User: How does a binder cover a surface where nonpolar side chains lie among both positive and negative charges? The target is a bacterial L,D-TPase catalytic domain-containing protein, and the design is a 77-residue minibinder.

Target: MAKRLVSRIFVHSLPGRPSRGVLHVGEASFPCALGRSGIHAVKREGDGRTPRASLPLRRVFYRSDRLRRPASLQAVRAIRPTDAWCDDAGDRRYNRLISRPPGSAEECLTRADHLYDVIVELGWNDRPVRRHYGSAIFWHGARDGFTPTAGCVAIRREDFAKILPRLARDAVMVVR

Starting binder: MSLVELFFELLREELEEHEEFFRERFREYLKGTPEEREEIIDEMWIKLFGILHKIFVHLEEKEEEEERRRRRRRRRR

Backbone model:
């Protein structure tokens, strides 16, 4: 039986656990990690908060040297070694995908660990970008034990393959 | 079956389906270090939230089906 595509992903924290949460996709539920400072409506760069917001899913990035292309209705792009995300609020490219030489100081999307094997860009502070209001809010792979993020939403890497094919083109993540 | 009755039937079914999960997790809780217990409690919360969420998704689908049926009946009259 074909299942209806999901247009809303719901995320909320667990009782007494501001950095641990659950992510709901249709009738399915998945554990997640959240920012070290928990979910908040007000966010600034570096505050460790996961934004309480409806976050459109923008692009899906993946390590094409490690994984097959994810099945997704979102725009899908292989990570290039020069791909970085600008988190310098003083830079006019703040909170944008940029190209830089490997080894630059900006946040490189090519990581030695597996946290960025799959990245879903979330639409926080991007249309328009306001300086200091936060950057690089992603949905990505969790560390062992679901240790807190700096503000991103993190799930088990294997759960992306279960979730991404189910999502509508206009899907949003609703962080409550 | 009323939606209230459906809710309780779905809840009963989910608790029965997941009974061994909760029993096994609680056995491990009793043996666990404080850190292990914290993780097990997190797993139980995720399961419980998942159960309730699944039930409410099903109930919303049922309400939408009933509304569509009522609109079709009115159009035929």
């Amino acid at each position: 039986m074909a299942k209806r595509l999901v247009s809303r992903i719901f995320v909320h924290s667990l009782p007494g656990r501001p950095s641990r949460g659950v992510l709901h996709v249709g009738e399915a539920s998945f554990p997640c990690a959240l920012g070290r400072s928990g979910i908040h409506a007000v966010k600034r760069e570096g505050d460790g908060r996961t934004p309480r917001a409806s976050l459109p899913l923008r692009r899906v990035f993946y390590r094409s040297d490690r994984l097959r292309r994810p099945a997704s209705l979102q725009a899908v792009r292989a990570i290039r070694p020069t791909d970085a995300w600008c988190d310098d609020a003083g830079d006019r490219r703040y909170n944008r995908l940029i190209s830089r030489p490997p080894g630059s100081a900006e946040e490189c999307l090519t990581r030695a660990d597996h946290l960025y094997d799959v990245i879903v860009e979330l639409g926080w502070n991007d249309r328009p970008v306001r300086r200091h209001y936060g950057s690089a809010i992603f949905w990505h792979g969790a560390r062992d034990g679901f240790t807190p993020t700096a503000g991103c939403v993190a799930i088990r890497r294997e759960d992306f393959a279960k979730i991404l094919p189910r999502l509508a083109r206009d899907a949003v993540m609703v962080v409550r | 079956m009323s939606l209230v009755e459906l809710f309780f039937e779905l809840l009963r079914e989910e608790l029965e389906e997941h009974e061994e999960f909760f029993r096994e997790r609680f056995r491990e809780y009793l043996k666990g270090t404080p850190e292990e217990r914290e993780e097990i409690i997190d797993e139980m919360w995720i399961k419980l939230f998942g159960i309730l969420h699944k039930i409410f998704v099903h109930l919303e689908e049922k309400e939408e089906e009933e509304e569509r049926r009522r609109r079709r009946r009115r159009r035929r009259r």

Reply: It has to match shape and charge together. The structures and outcomes here all come from computation, with nothing measured.

The binder starts with its second helix against the target. Its Glu38, Glu39 and Asp42 face the target's Arg17 and Arg20. Its Trp45, Ile46 and Phe49 cover a patch around the target's Leu14 and Val22, while its His53 and Lys54 lie by the target's His24 and Glu27. Each variant mutates the template, the best binder so far.

User: What happens with histidine 18 to asparagine and arginine 37 to lysine?

Reply: The variant scores about level with the template, which stays. Position 18 on the first helix and position 37 on the second make no lasting target contact, before or after.

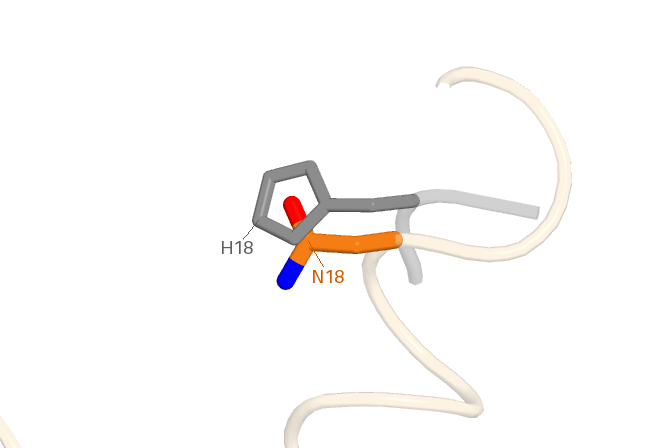
Histidine 18 to asparagine, with the old side chain gray and the new orange; target residues, otherwise blue, are too distant to appear. Only one of the repeated predictions is pictured each time, with dashes for its possible hydrogen bonds; only those that persist from model to model count as bonds in the text.

User: And arginine 71 to glycine?

Reply: The modelled interface is essentially unchanged, so the mutation is dropped. Neither residue engages the target from this far end of the second helix.

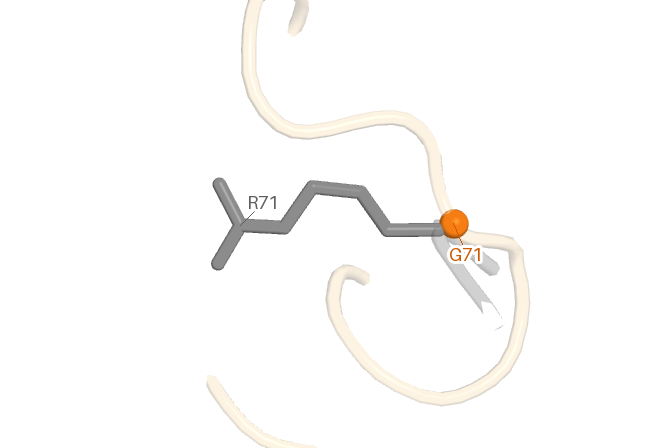
Arginine 71 to glycine, with no target residue close enough to show.

User: What about glutamate 38 to tryptophan with aspartate 42 to tyrosine?

Reply: This scores far below the template and is discarded. Both acids formed salt bridges to the target's Arg17, and Asp42 also to Arg20. Lost charge and added bulk are plausible causes, but the variant cannot be placed reliably, so its contacts are unknown.

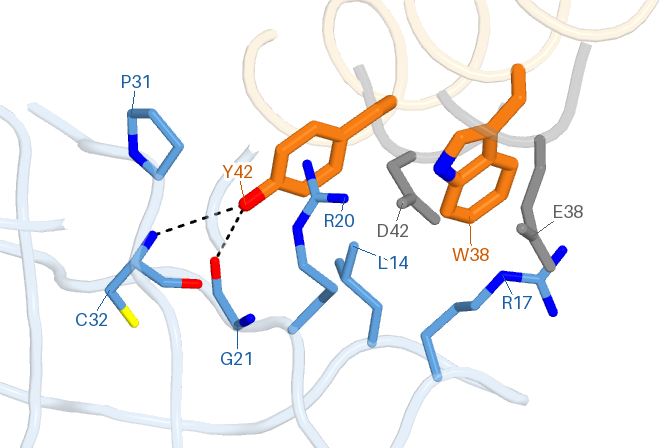
Glutamate 38 to tryptophan and aspartate 42 to tyrosine, near target Leu14, Arg17 and Arg20.

User: Histidine 58 to arginine?

Reply: The modelled interface improves, and this becomes the template. His58, on the second helix, had no stable partner. Arginine rests against the target's Glu27 and forms a salt bridge, so its reach and positive charge probably explain the gain.

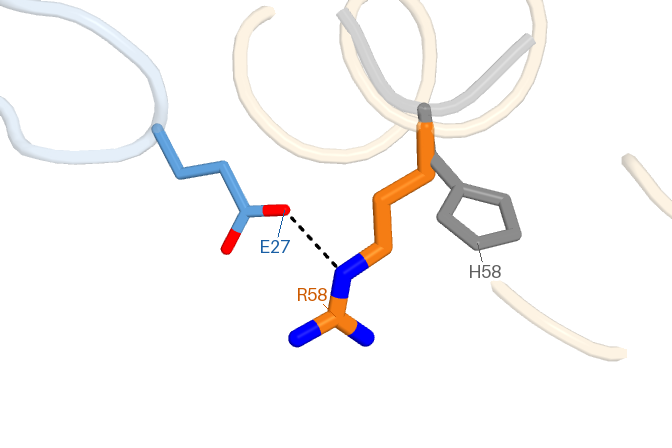
Histidine 58 to arginine, beside target Glu27.

User: How about isoleucine 46 to valine with phenylalanine 49 to leucine?

Reply: The pair scores above the template and is carried forward. Val46 keeps the target's Leu14 and Pro31 but gives up Val22. Leu49 keeps the target's His12 and Val22 but gives up Leu14 and Pro15. The binder's His53 also gains contact with target Glu27. Smaller nonpolar side chains may let the helix settle better, though neither mutation can be credited alone.

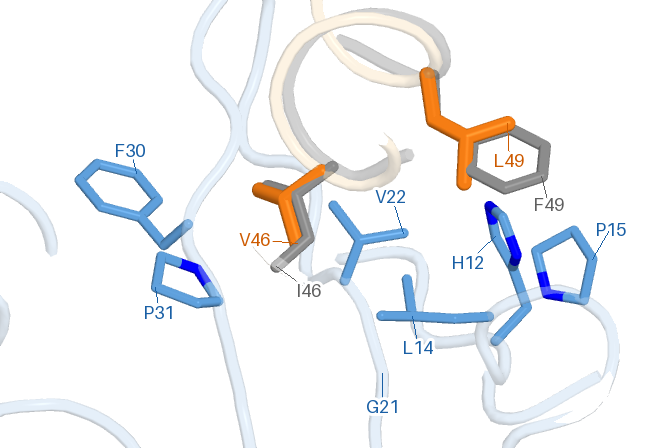
Isoleucine 46 to valine and phenylalanine 49 to leucine, among target His12, Leu14, Val22 and Pro31.

User: What does glutamate 61 to arginine do?

Reply: It makes little difference, and the template stands. On the second helix, Glu61 sat near the target's like-charged Glu27. Arginine forms a salt bridge there but also approaches the target's Arg4, which may offset the benefit.

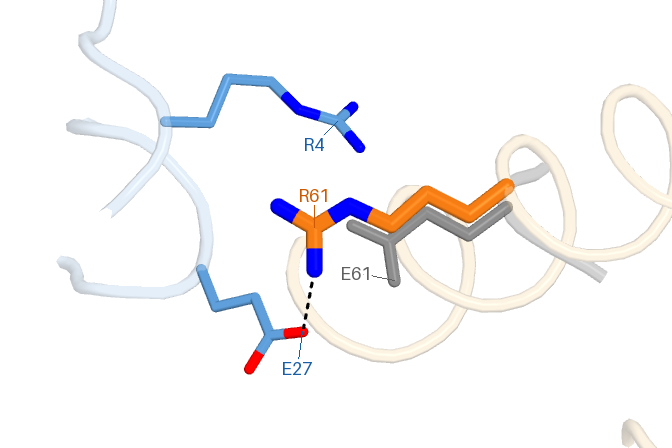
Glutamate 61 to arginine, with target Arg4 and Glu27.

User: Aspartate 42 to glutamine with arginine 58 to glutamate?

Reply: The modelled interface deteriorates sharply, so neither is kept. Gln42 still touches the target's Leu14, Arg17 and Arg20, but a hydrogen bond to Arg20 replaces the salt bridges. Position 58 loses target Glu27, as do the binder's His53 and Val57. Lost charge pairing at either site could be responsible.

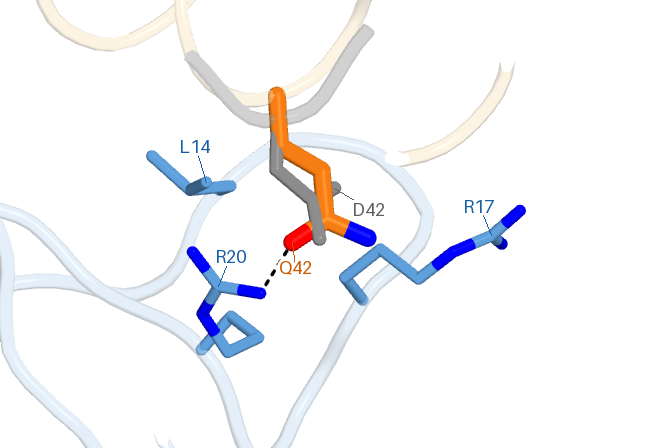
Aspartate 42 to glutamine, with target Leu14, Arg17 and Arg20.

User: And glutamate 39 to aspartate with glutamate 61 to asparagine?

Reply: The variant roughly ties with the template and is set aside. Asp39 loses the salt bridge to target Arg20. Asn61 removes a like charge near target Glu27, but the binder's His53 slips off that residue. These effects may be small or may cancel.

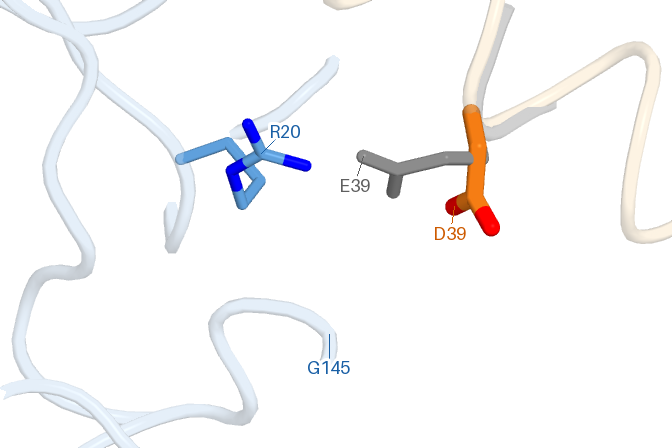
Glutamate 39 to aspartate, with target Arg20 and Gly145.

User: What of glutamate 39 to aspartate, aspartate 42 to leucine and arginine 58 to methionine?

Reply: Together they score far below the template, which remains. The old residues made salt bridges to the target's Arg17, Arg20 and Glu27, which leucine and methionine cannot do. That may explain the loss, but the predicted placement is too uncertain to give new contacts.

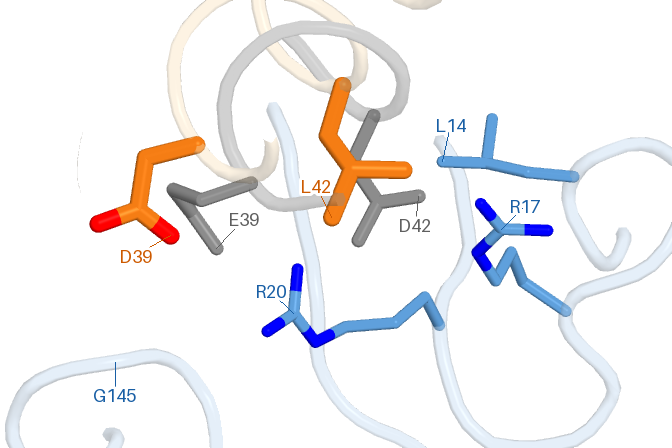
Glutamate 39 to aspartate and aspartate 42 to leucine, near target Leu14, Arg17 and Arg20.

User: Glutamate 39 to aspartate by itself?

Reply: The modelled interface holds steady, and the template keeps Glu39. The shorter acid no longer pairs with target Arg20, suggesting that this salt bridge is dispensable.

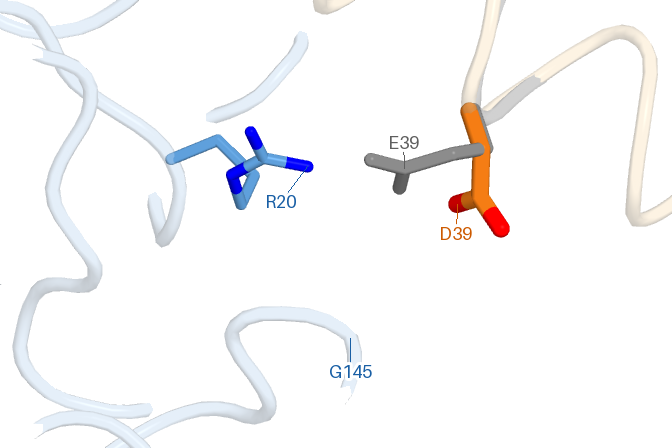
Glutamate 39 to aspartate, beside target Arg20 and Gly145.

User: How about aspartate 42 to isoleucine with tryptophan 45 to leucine?

Reply: The modelled interface deteriorates greatly, and both are dropped. Ile42 still lies against the target's Leu14, Arg17 and Arg20, but without salt bridges. Trp45 covered the target's Leu14 and Pro15, whereas leucine only grazes Arg17. Either loss could matter.

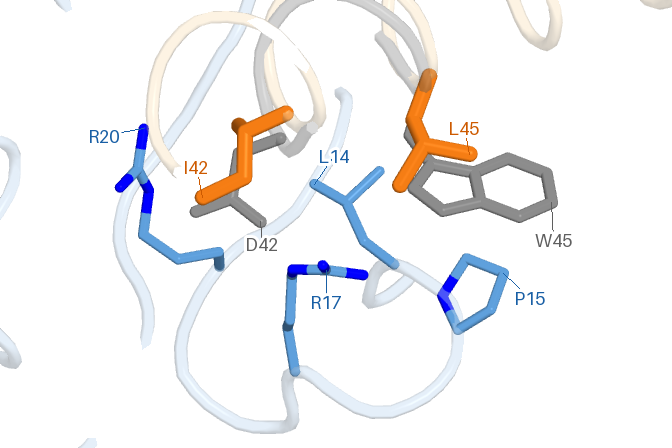
Aspartate 42 to isoleucine and tryptophan 45 to leucine, with target Leu14, Pro15, Arg17 and Arg20.

User: Lysine 54 to histidine, arginine 58 to glycine and glutamate 61 to lysine?

Reply: This variant falls far below the template and is discarded. His54 maintains contact with target Glu27, but Gly58 loses the salt bridge and Lys61 supplies no replacement. Glycine may also loosen the helix, though the effects cannot be separated.

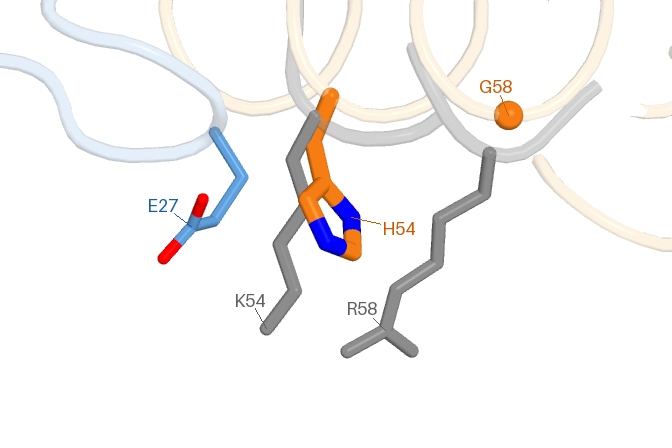
Lysine 54 to histidine and arginine 58 to glycine, beside target Glu27.

User: What about aspartate 42 to threonine?

Reply: It scores far below the template, so Asp42 stays. Threonine touches and hydrogen-bonds to the target's Arg17, but loses the salt bridges and the contacts with Leu14 and Arg20. This mutation isolates position 42 and suggests that a neutral polar group cannot replace its carboxylate.

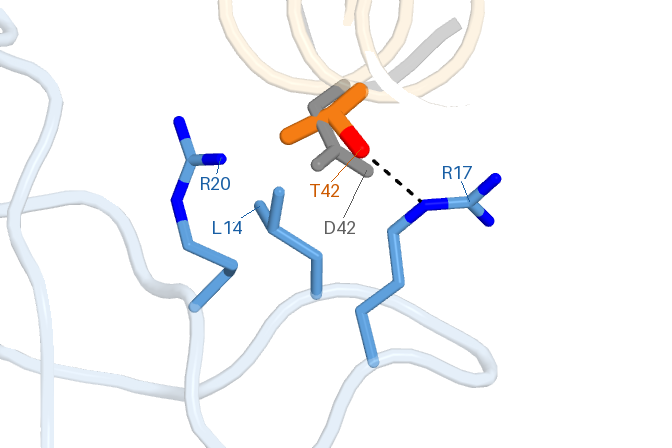
Aspartate 42 to threonine, with target Leu14, Arg17 and Arg20.

User: And phenylalanine 26 to methionine, glutamate 38 to glutamine and glutamate 61 to arginine?

Reply: The modelled interface improves, and all three enter the template. Position 26, on the first helix, has no regular target contact either way. Gln38 trades a salt bridge for packing against target Arg17. Arg61 turns a like-charge encounter with target Glu27 into a salt bridge, this time without nearing target Arg4. Since it made little difference alone, the gain belongs to the combination.

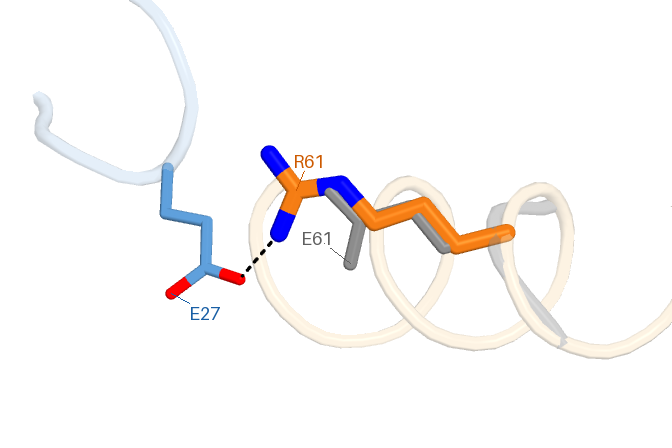
Glutamate 61 to arginine, beside target Glu27.

User: Glutamine 38 to aspartate, leucine 49 to valine and arginine 58 to asparagine?

Reply: The modelled interface deteriorates steeply, and none is retained. Asp38 loses target Arg17, and Asn58 loses target Glu27. Val49 merely brushes the target's His12 and Val22, where leucine packed, and the binder's Asp42 leaves target Leu14. The shorter side chains probably lack reach, but their shares of the loss are unknown.

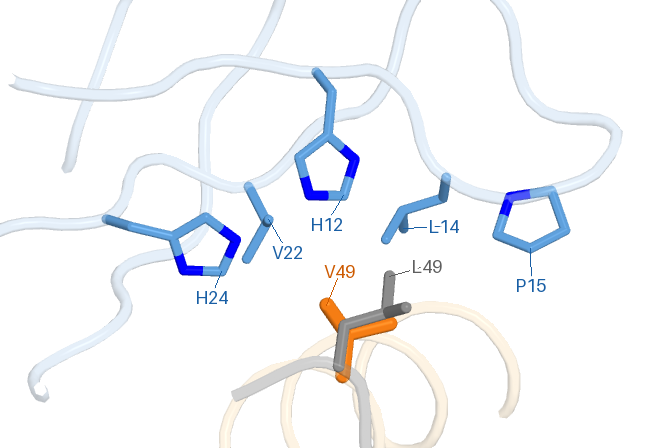
Leucine 49 to valine, among target His12, Leu14, Val22 and His24.

User: What about glutamate 28 to glutamine, lysine 31 to glutamate and glutamate 67 to leucine?

Reply: The result is about even, leaving the template in place. Positions 28 and 31 on the first helix, and 67 on the second, have no persistent target contact in either form.

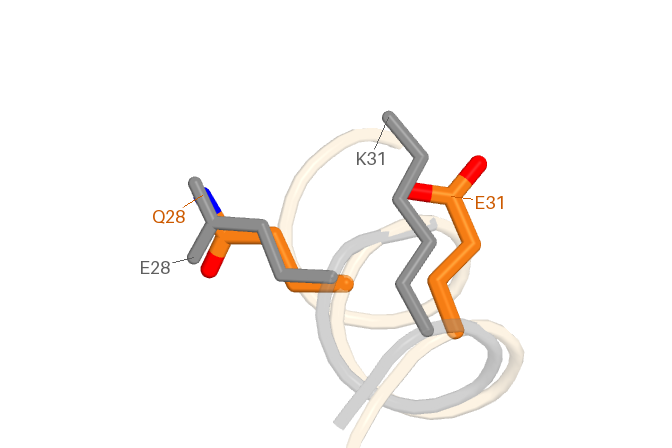
Glutamate 28 to glutamine and lysine 31 to glutamate, with no target residue in range.

User: Glutamate 5 to aspartate, glutamate 16 to lysine and glutamate 66 to glutamine?

Reply: These score on a par with the template and are left out. Old and new residues alike lack a stable target partner, at 5 and 16 on the first helix and 66 on the second.

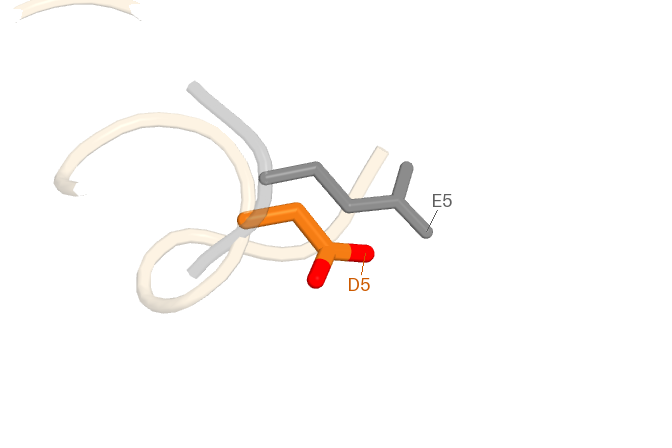
Glutamate 5 to aspartate, with no target residue nearby.

User: And glutamate 28 to glutamine with arginine 72 to leucine?

Reply: The modelled interface is much the same, so the template stands. Neither position, one on each helix, engages the target before or after.

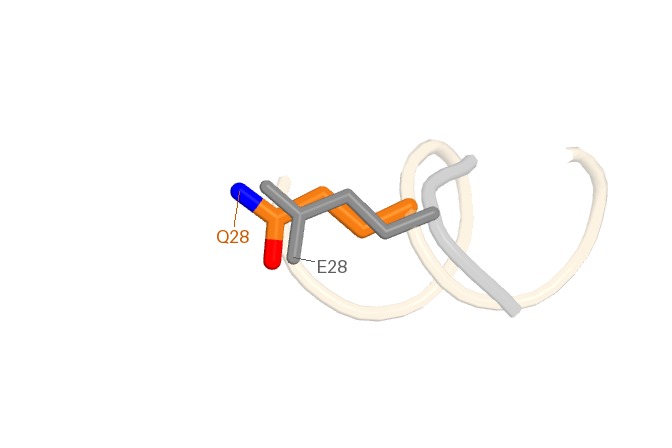
Glutamate 28 to glutamine, with no target residue near enough to draw.

User: Which design is best overall?

Reply: The template carrying Met26, Gln38, Val46, Leu49, Arg58 and Arg61 scores far above the start, and its interface is predicted with confidence.

Final binder: MSLVELFFELLREELEEHEEFFRERMREYLKGTPEERQEIIDEMWVKLLGILHKIFVRLERKEEEEERRRRRRRRRR

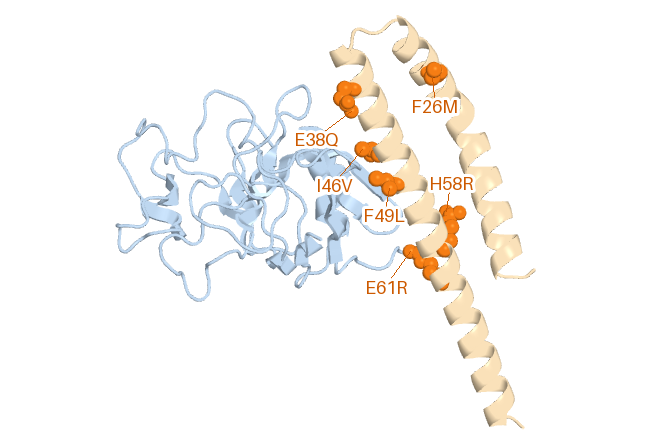
The final complex, with the target pale blue, the binder pale orange and side chains that differ from the start as orange spheres.

User: What does this target want from a binder?

Reply: The predictions favor a helical face that runs from acidic through nonpolar to basic. Binder position 42 suits aspartate, paired with the target's Arg17 and Arg20, while the salt bridges from 38 and 39 appear expendable.

In the middle, they favor a broad Trp45 over the target's Leu14 and Pro15, with modest aliphatic side chains alongside: Val46 against target Leu14 and Pro31, and Leu49 against target His12 and Val22. The binder's His53 rests on target His24 and hydrogen-bonds to the backbone of target Gly26. Around target Glu27, they favor a long, positive Arg58, accompanied by the binder's Lys54, Val57 and Arg61.

They argue against replacing Asp42 or Arg58, although Arg58 is only ever removed alongside other mutations. Shrinking Trp45 or Leu49 is suspect, with the same caveat. Mutations confined to positions away from the target bring little predicted change.